# An antibody Fv against a putative quinol monooxygenase from Pseudomonas

An arginine stands out from one end of a helix on this putative quinol monooxygenase from Pseudomonas, offering a binder both a positive charge and a long flank to lie against. The same helix displays a valine, a glutamate and another arginine, and a second helical segment completes the site.

Target sequence: MSTTELENTQVHIIATLKAIAGEESRLAEMLSVLVSASRAEPGCIHYVLHVDTEHSGTFVIYEAWSSQAALDEHTTTAHFLSFVSAAESLCSEPTHLQTLKLIR

Starting antibody Fv: VH: QVQLLESGGGLVQPGRSLRLSCAASGFTFNDYSMHWVRQPPGKGLEWVSGSFPGDGSAVYADSVKGRFTISRDSAKNSLHLQMNSLRVEDTALYYCAKLSLYRGRGGEFVLAIDIWGQGTMVTVSS VL: AIRMTQSPSSLSASVGDRVTITCRASQSIDSYLNWYQQKPGKAPNLLIYAASTLHSGVPSRFSGSGSGTDFTLTISSLQPEDFATYYCQQDYEFPLTFGGGTKVEIK

The structures and effects described here are all model predictions, and none has been tested by experiment. Numbering runs sequentially along each chain rather than following an antibody scheme. Binder residues are marked heavy or light, and unmarked residues belong to the target. Each step alters the best design so far, called the reference, and is compared with it.

## The loops along the main helix

Step 1. Carrying light E93S, the binder is predicted to be unchanged in binding. Light Glu93, in CDR-L3, rests against Arg39 and Ala40, while serine reaches only Arg39. Elsewhere, heavy Ser57 trades its hydrogen bond to Ser82 for contact with Ala78. The glutamate forms no salt bridge with Arg39, which may explain why its charge can be spared. The starting design remains the reference.

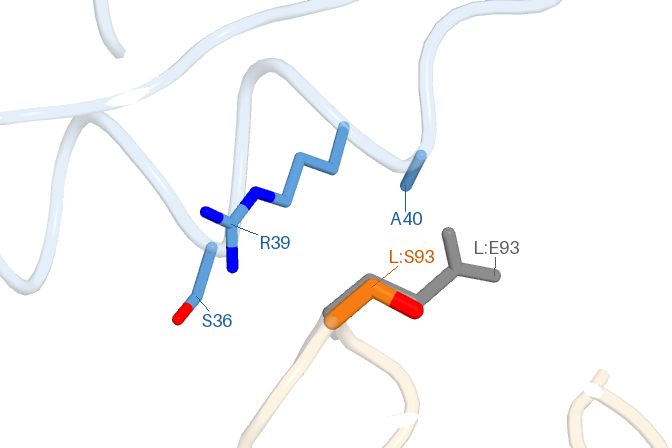
Light E93S near Ser36, Arg39 and Ala40, with the old side chain in gray, the new one in orange and target residues in blue. Here and below, any dashes link polar atoms that lie close in one sampled model; the text goes by what most predictions agree on, which may be fewer bonds.

Step 2. The binder bearing heavy P53V and heavy S100N is expected to engage the target less tightly than the reference does. In CDR-H2, valine keeps the proline's contact with Met30. In CDR-H3, heavy Ser100 only grazes Glu29, and asparagine finds no steady partner. Heavy Leu101 also loses its backbone hydrogen bond to Glu29, and light Phe94 its contact with Val33. A change in loop shape is plausible, but neither replacement can be singled out, and both are dropped.

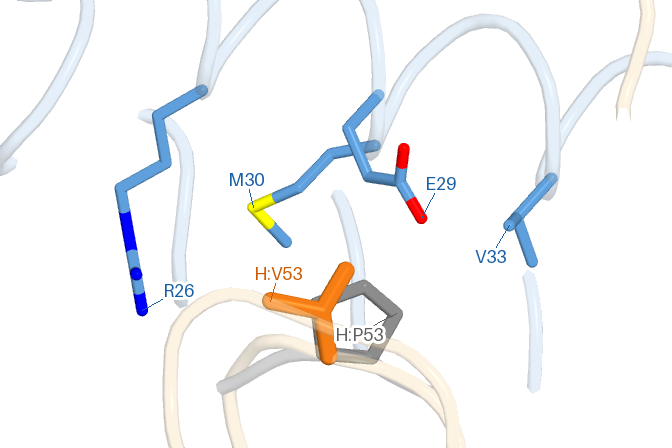
Heavy P53V with Arg26, Glu29, Met30 and Val33.

Step 3. The variant with heavy D31V and heavy L111F, modelled against the target, shows a large loss in affinity. In the reference, heavy Asp31 of CDR-H1 makes a salt bridge with Arg26, and heavy Leu111 of CDR-H3 sits against Ser32 and Val33. Valine cannot pair with a charge, and phenylalanine needs more room than leucine. The variant cannot be placed reliably on the target, however, so there are no new contacts to explain the loss. The pair is discarded.

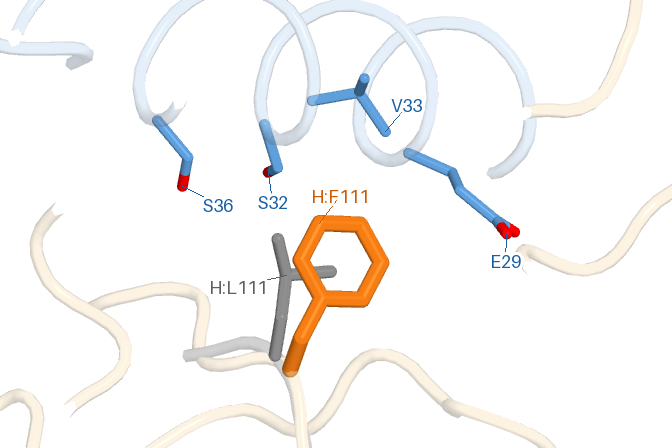
Heavy L111F with Glu29, Ser32, Val33 and Ser36.

Step 4. Light F94G probably brings a loss in predicted affinity. The ring of light Phe94, in CDR-L3, covers Val33, Ser36 and Ala37. Glycine preserves backbone hydrogen bonding to Ser36 but leaves that surface bare, and the hydrogen bonds from the light Asp91 backbone to Ser36 and from heavy Ser57 to Ser82 disappear. The ring likely buries nonpolar surface and steadies the loop, so phenylalanine stays.

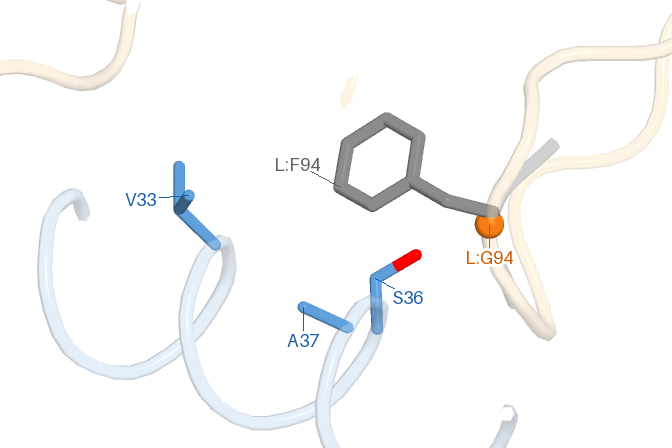
Light F94G with Val33, Ser36 and Ala37.

## Heavy-chain contacts from Arg26 to Ser82

Step 5. For the heavy Y32F variant, the interface is computed to bind no differently. Heavy Tyr32, in CDR-H1, just brushes Glu29, whereas phenylalanine settles against it. The hydroxyl appears dispensable, and a nonpolar ring has little to offer a carboxylate even at closer range. The reference keeps its tyrosine.

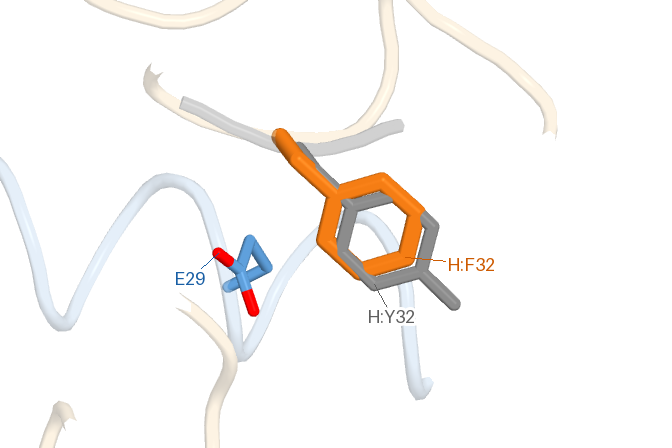
Heavy Y32F beside Glu29.

Step 6. Once heavy D31Q and heavy L111F are made, the predicted interaction with the target is undermined. Heavy Gln31 still lies against Arg26, with a backbone hydrogen bond in place of the salt bridge. Heavy Phe111 retains Ser32 and Val33 and extends to Glu29. Heavy Leu101 gains contact with Ser32 but loses its hydrogen bond to Glu29, and heavy Phe52 leaves Ala37 and His79.

The larger ring may be displacing its neighbours, although it is never tried alone. Comparison with step 3 does show that, alongside heavy Phe111, glutamine is better tolerated than valine at heavy position 31. Neither replacement is kept.

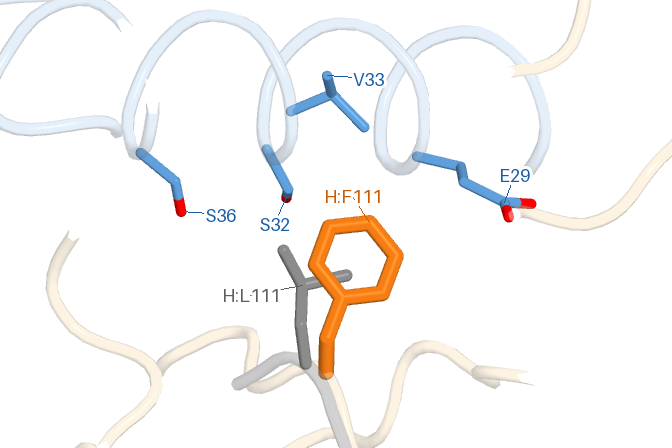
Heavy L111F with Glu29, Ser32, Val33 and Ser36.

Step 7. Carrying heavy S57A, the binder is improved in predicted binding. Heavy Ser57, in CDR-H2, hydrogen-bonds to Ser82, while alanine makes only light contact with Ala78 and Ser82. An exposed hydrogen bond can be worth little, because both partners give up water to form it, and this one has already vanished after replacements elsewhere. A small nonpolar group may simply suit the surface near Ala78. This variant becomes the reference.

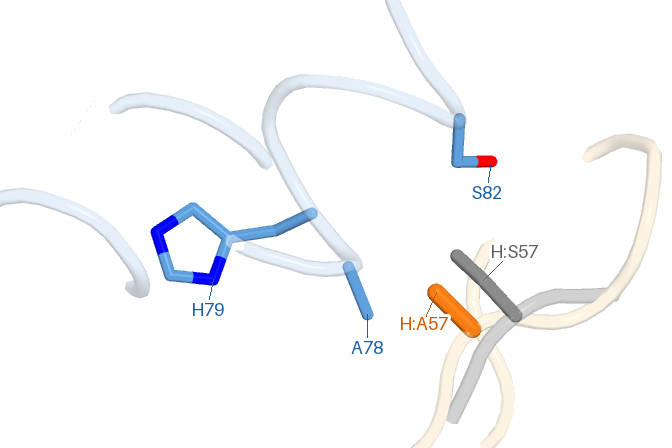
Heavy S57A with Ala78, His79 and Ser82.

Step 8. The binder bearing heavy L101F is predicted to hold the target less tightly than the reference does. Heavy Leu101, in CDR-H3, lies against Ala28 and Glu29 and hydrogen-bonds to Glu29 through its backbone. Phenylalanine keeps the packing and adds Ser32, and light Tyr92 gains a backbone hydrogen bond to Ser36, but the bond to Glu29 is lost. The ring perhaps shifts the CDR-H3 backbone at a cost that the wider contact cannot repay. Leucine is retained.

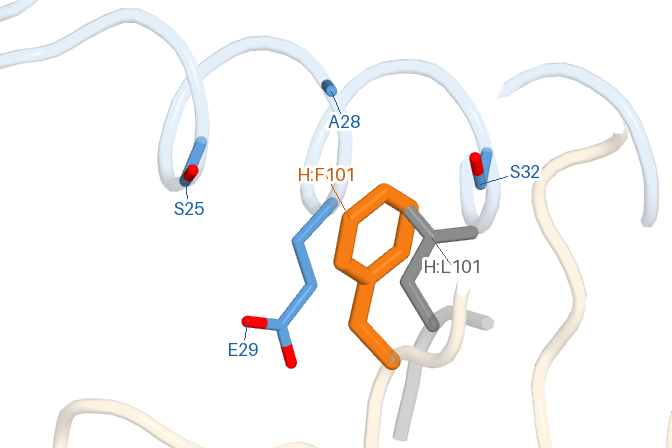
Heavy L101F with Ser25, Ala28, Glu29 and Ser32.

Step 9. Variant heavy D31R, modelled against the target, shows no real change in affinity. The salt bridge from heavy Asp31 gives way to an arginine lying against Arg26, with like charges close together. Water may screen these charges, and arginines can stack on one another. The salt bridge thus seems inessential, and its removal alone is an unlikely explanation for steps 3 and 6. With nothing gained, aspartate stays.

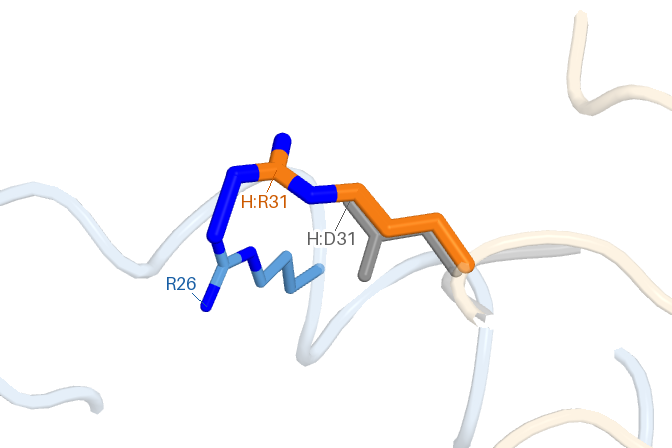
Heavy D31R beside Arg26.

## Beside Arg39 and Glu29

Step 10. The likely reading of light Y92L is a loss in computed affinity. Light Tyr92, in CDR-L3, rests against Arg39 and hydrogen-bonds to it through the backbone. Leucine keeps both interactions and adds a backbone hydrogen bond to Ser36, so the contacts alone do not explain the result. One possibility is that a flat aromatic face suits arginine better than a branched aliphatic group does. The replacement is dropped.

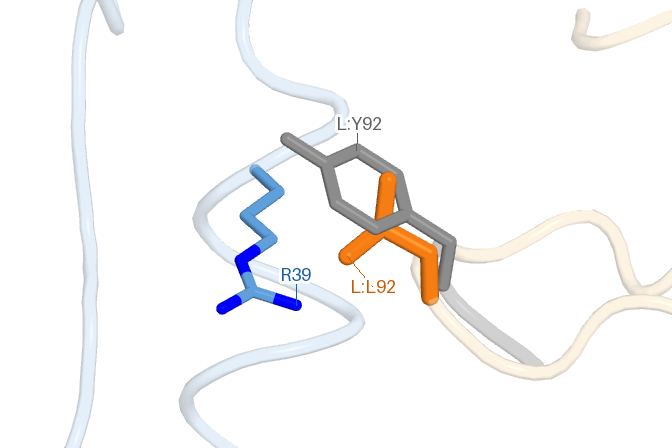
Light Y92L beside Arg39.

Step 11. For the heavy S100A variant, predicted binding at the interface is no different. Serine and alanine both make only glancing contact with Glu29, so the hydroxyl at this CDR-H3 position seems to contribute little. The result leaves open whether the larger asparagine did harm in step 2. The reference is unchanged.

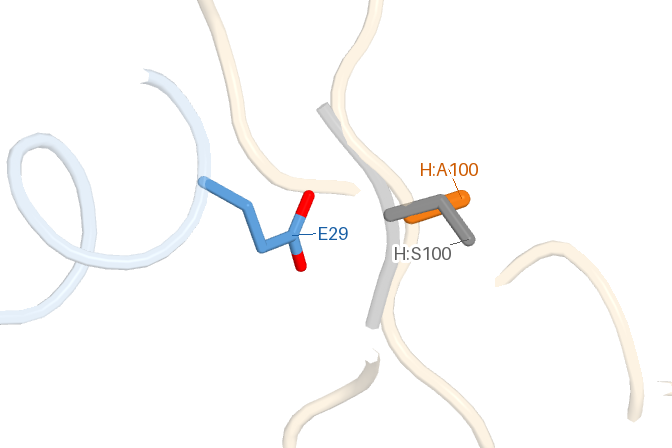
Heavy S100A beside Glu29.

Step 12. Once light Y92F is made, the modelled interaction is preserved as in the reference. Phenylalanine reproduces the tyrosine's contact with Arg39 and its backbone hydrogen bond. Read with step 10, this suggests that the ring matters and the hydroxyl does not. Tyrosine is carried forward.

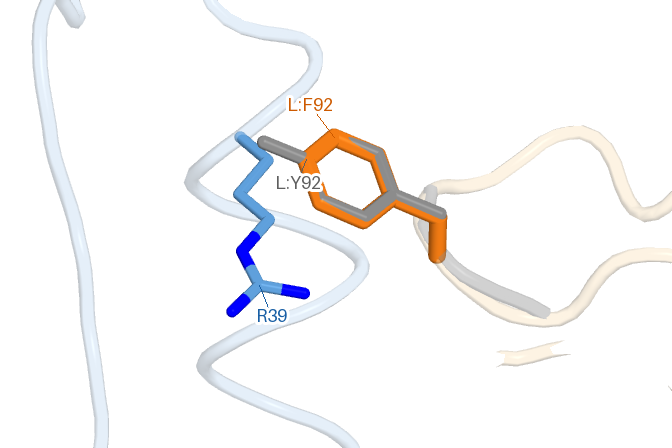
Light Y92F beside Arg39.

## CDR-H2 over Met30 and Val33

Step 13. Carrying heavy F52L, the binder is predicted to be improved in binding. Heavy Phe52 touches Val33, Ala37 and His79, while leucine keeps Val33 and His79 and gives up Ala37. The contacts show no obvious source for the gain, but a smaller, more flexible hydrophobic side chain may fit between the helices with less strain. This variant, which also carries heavy S57A, becomes the reference.

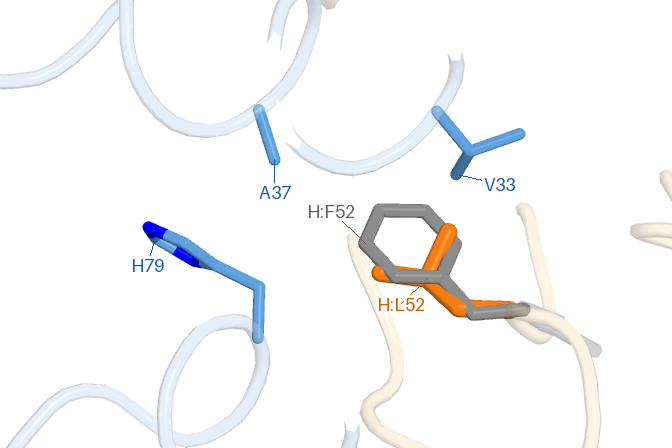
Heavy F52L with Val33, Ala37 and His79.

Step 14. The binder bearing heavy L52F and heavy P53L is expected to engage the target far less tightly than the reference does. The restored phenylalanine regains Ala37. Heavy Pro53 touches both Met30 and Val33 in the current reference, but leucine there reaches only Met30. In neighbouring CDR-H1, heavy Asp31 no longer lies against Arg26, and heavy Tyr32 loses the contact it has by now made with Glu29.

Undoing step 13 presumably accounts for part of the loss. Its size suggests that replacing the proline, whose ring restricts the backbone, adds a further cost. Both replacements are discarded.

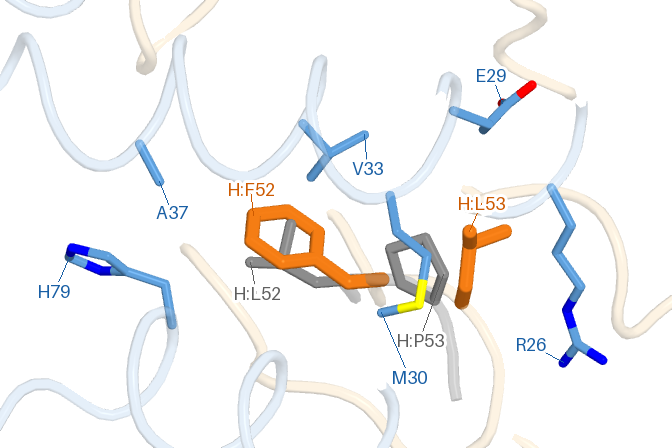
Heavy L52F and heavy P53L with Arg26, Glu29, Met30, Val33, Ala37 and His79.

## Around the charged side chains of the main helix

Step 15. Variant light E93S, modelled against the target from the current reference, shows no change in affinity. Glutamate and serine now both touch only Arg39. As in step 1, neither the length nor the charge of the glutamate appears necessary, and the reference stands.

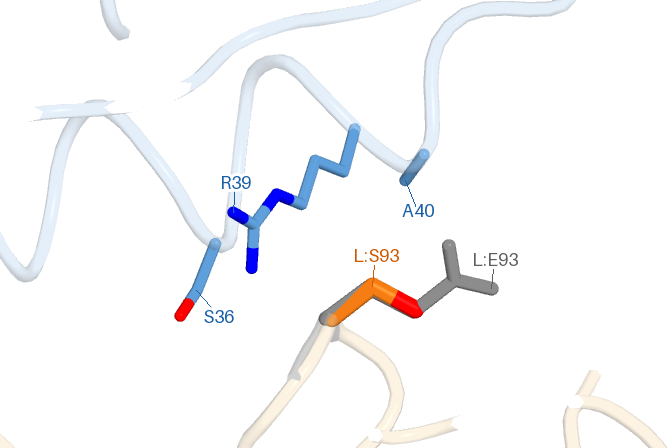
Light E93S with Ser36, Arg39 and Ala40.

Step 16. Light E93W probably brings a large loss in predicted affinity. Tryptophan keeps the glutamate's contact with Arg39 and adds Ala40, so lost contacts are not the explanation. Since serine is tolerated, bulk or hydrophobicity is a likelier cause than the missing charge. Glutamate is retained.

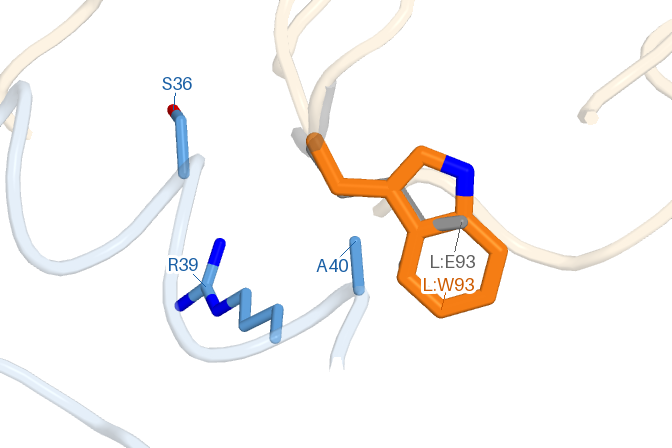
Light E93W with Ser36, Arg39 and Ala40.

Step 17. For the variant with heavy Y32H and light Y32E, the interface is computed to bind better. Heavy Tyr32 merely rests against Glu29, whereas histidine hydrogen-bonds to it. Light Tyr32, in CDR-L1, only skims Arg39 in the reference, whereas glutamate forms a salt bridge with it. Each charged target residue thus acquires a complementary partner. Either replacement or both could be responsible, and they are carried forward together.

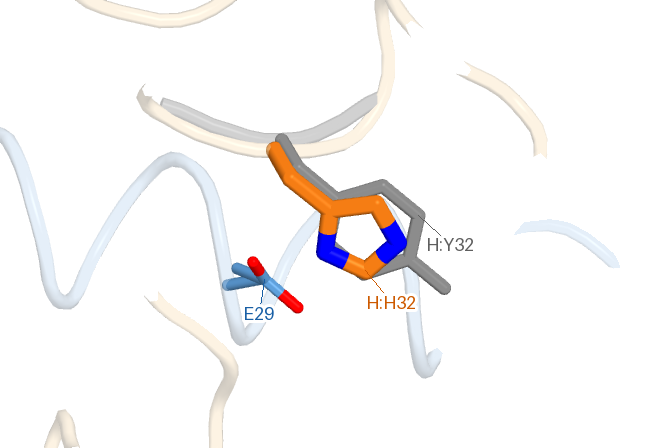
Heavy Y32H beside Glu29.

## What the site asks of a binder

The best design overall combines heavy Y32H, F52L and S57A with light Y32E. It is predicted to bind far better than the starting Fv, and its interface is modelled with confidence.

Final sequence: VH: QVQLLESGGGLVQPGRSLRLSCAASGFTFNDHSMHWVRQPPGKGLEWVSGSLPGDGAAVYADSVKGRFTISRDSAKNSLHLQMNSLRVEDTALYYCAKLSLYRGRGGEFVLAIDIWGQGTMVTVSS VL: AIRMTQSPSSLSASVGDRVTITCRASQSIDSELNWYQQKPGKAPNLLIYAASTLHSGVPSRFSGSGSGTDFTLTISSLQPEDFATYYCQQDYEFPLTFGGGTKVEIK

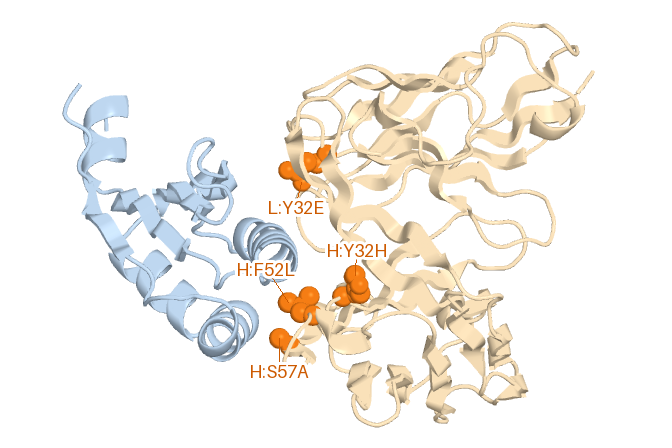
The whole final complex, with the target in pale blue, the binder in pale orange and the side chains that differ from the start as orange spheres.

The predictions favor a closely fitted nonpolar centre around Val33, made from light Phe94, heavy Leu52, heavy Pro53 and heavy Leu111. Beside it, heavy Leu101 and heavy Phe109 cover Ala28, and backbone hydrogen bonds tie CDR-H3 to Glu29 and CDR-L3 to Ser36 and Arg39. Near the second helix, alanine is preferred to serine at heavy position 57, while heavy Asp55 supplies a hydrogen bond to Ser82.

At Arg39, the predictions favor an aromatic ring at light position 92. They also favor an acid at light position 32 together with histidine at heavy position 32 facing Glu29, though only as a pair. Heavy position 31 accepts aspartate or arginine, heavy position 100 serine or alanine, and light position 93 glutamate or serine.

The replacements to avoid are glycine at light position 94, leucine at light position 92, tryptophan at light position 93 and phenylalanine at heavy position 52 or 101. Replacing heavy Pro53 or enlarging heavy Leu111 also looks unfavorable, although each is seen only alongside another change. On this target, the predictions reward a side chain's fit and chemistry more than the breadth of its contacts.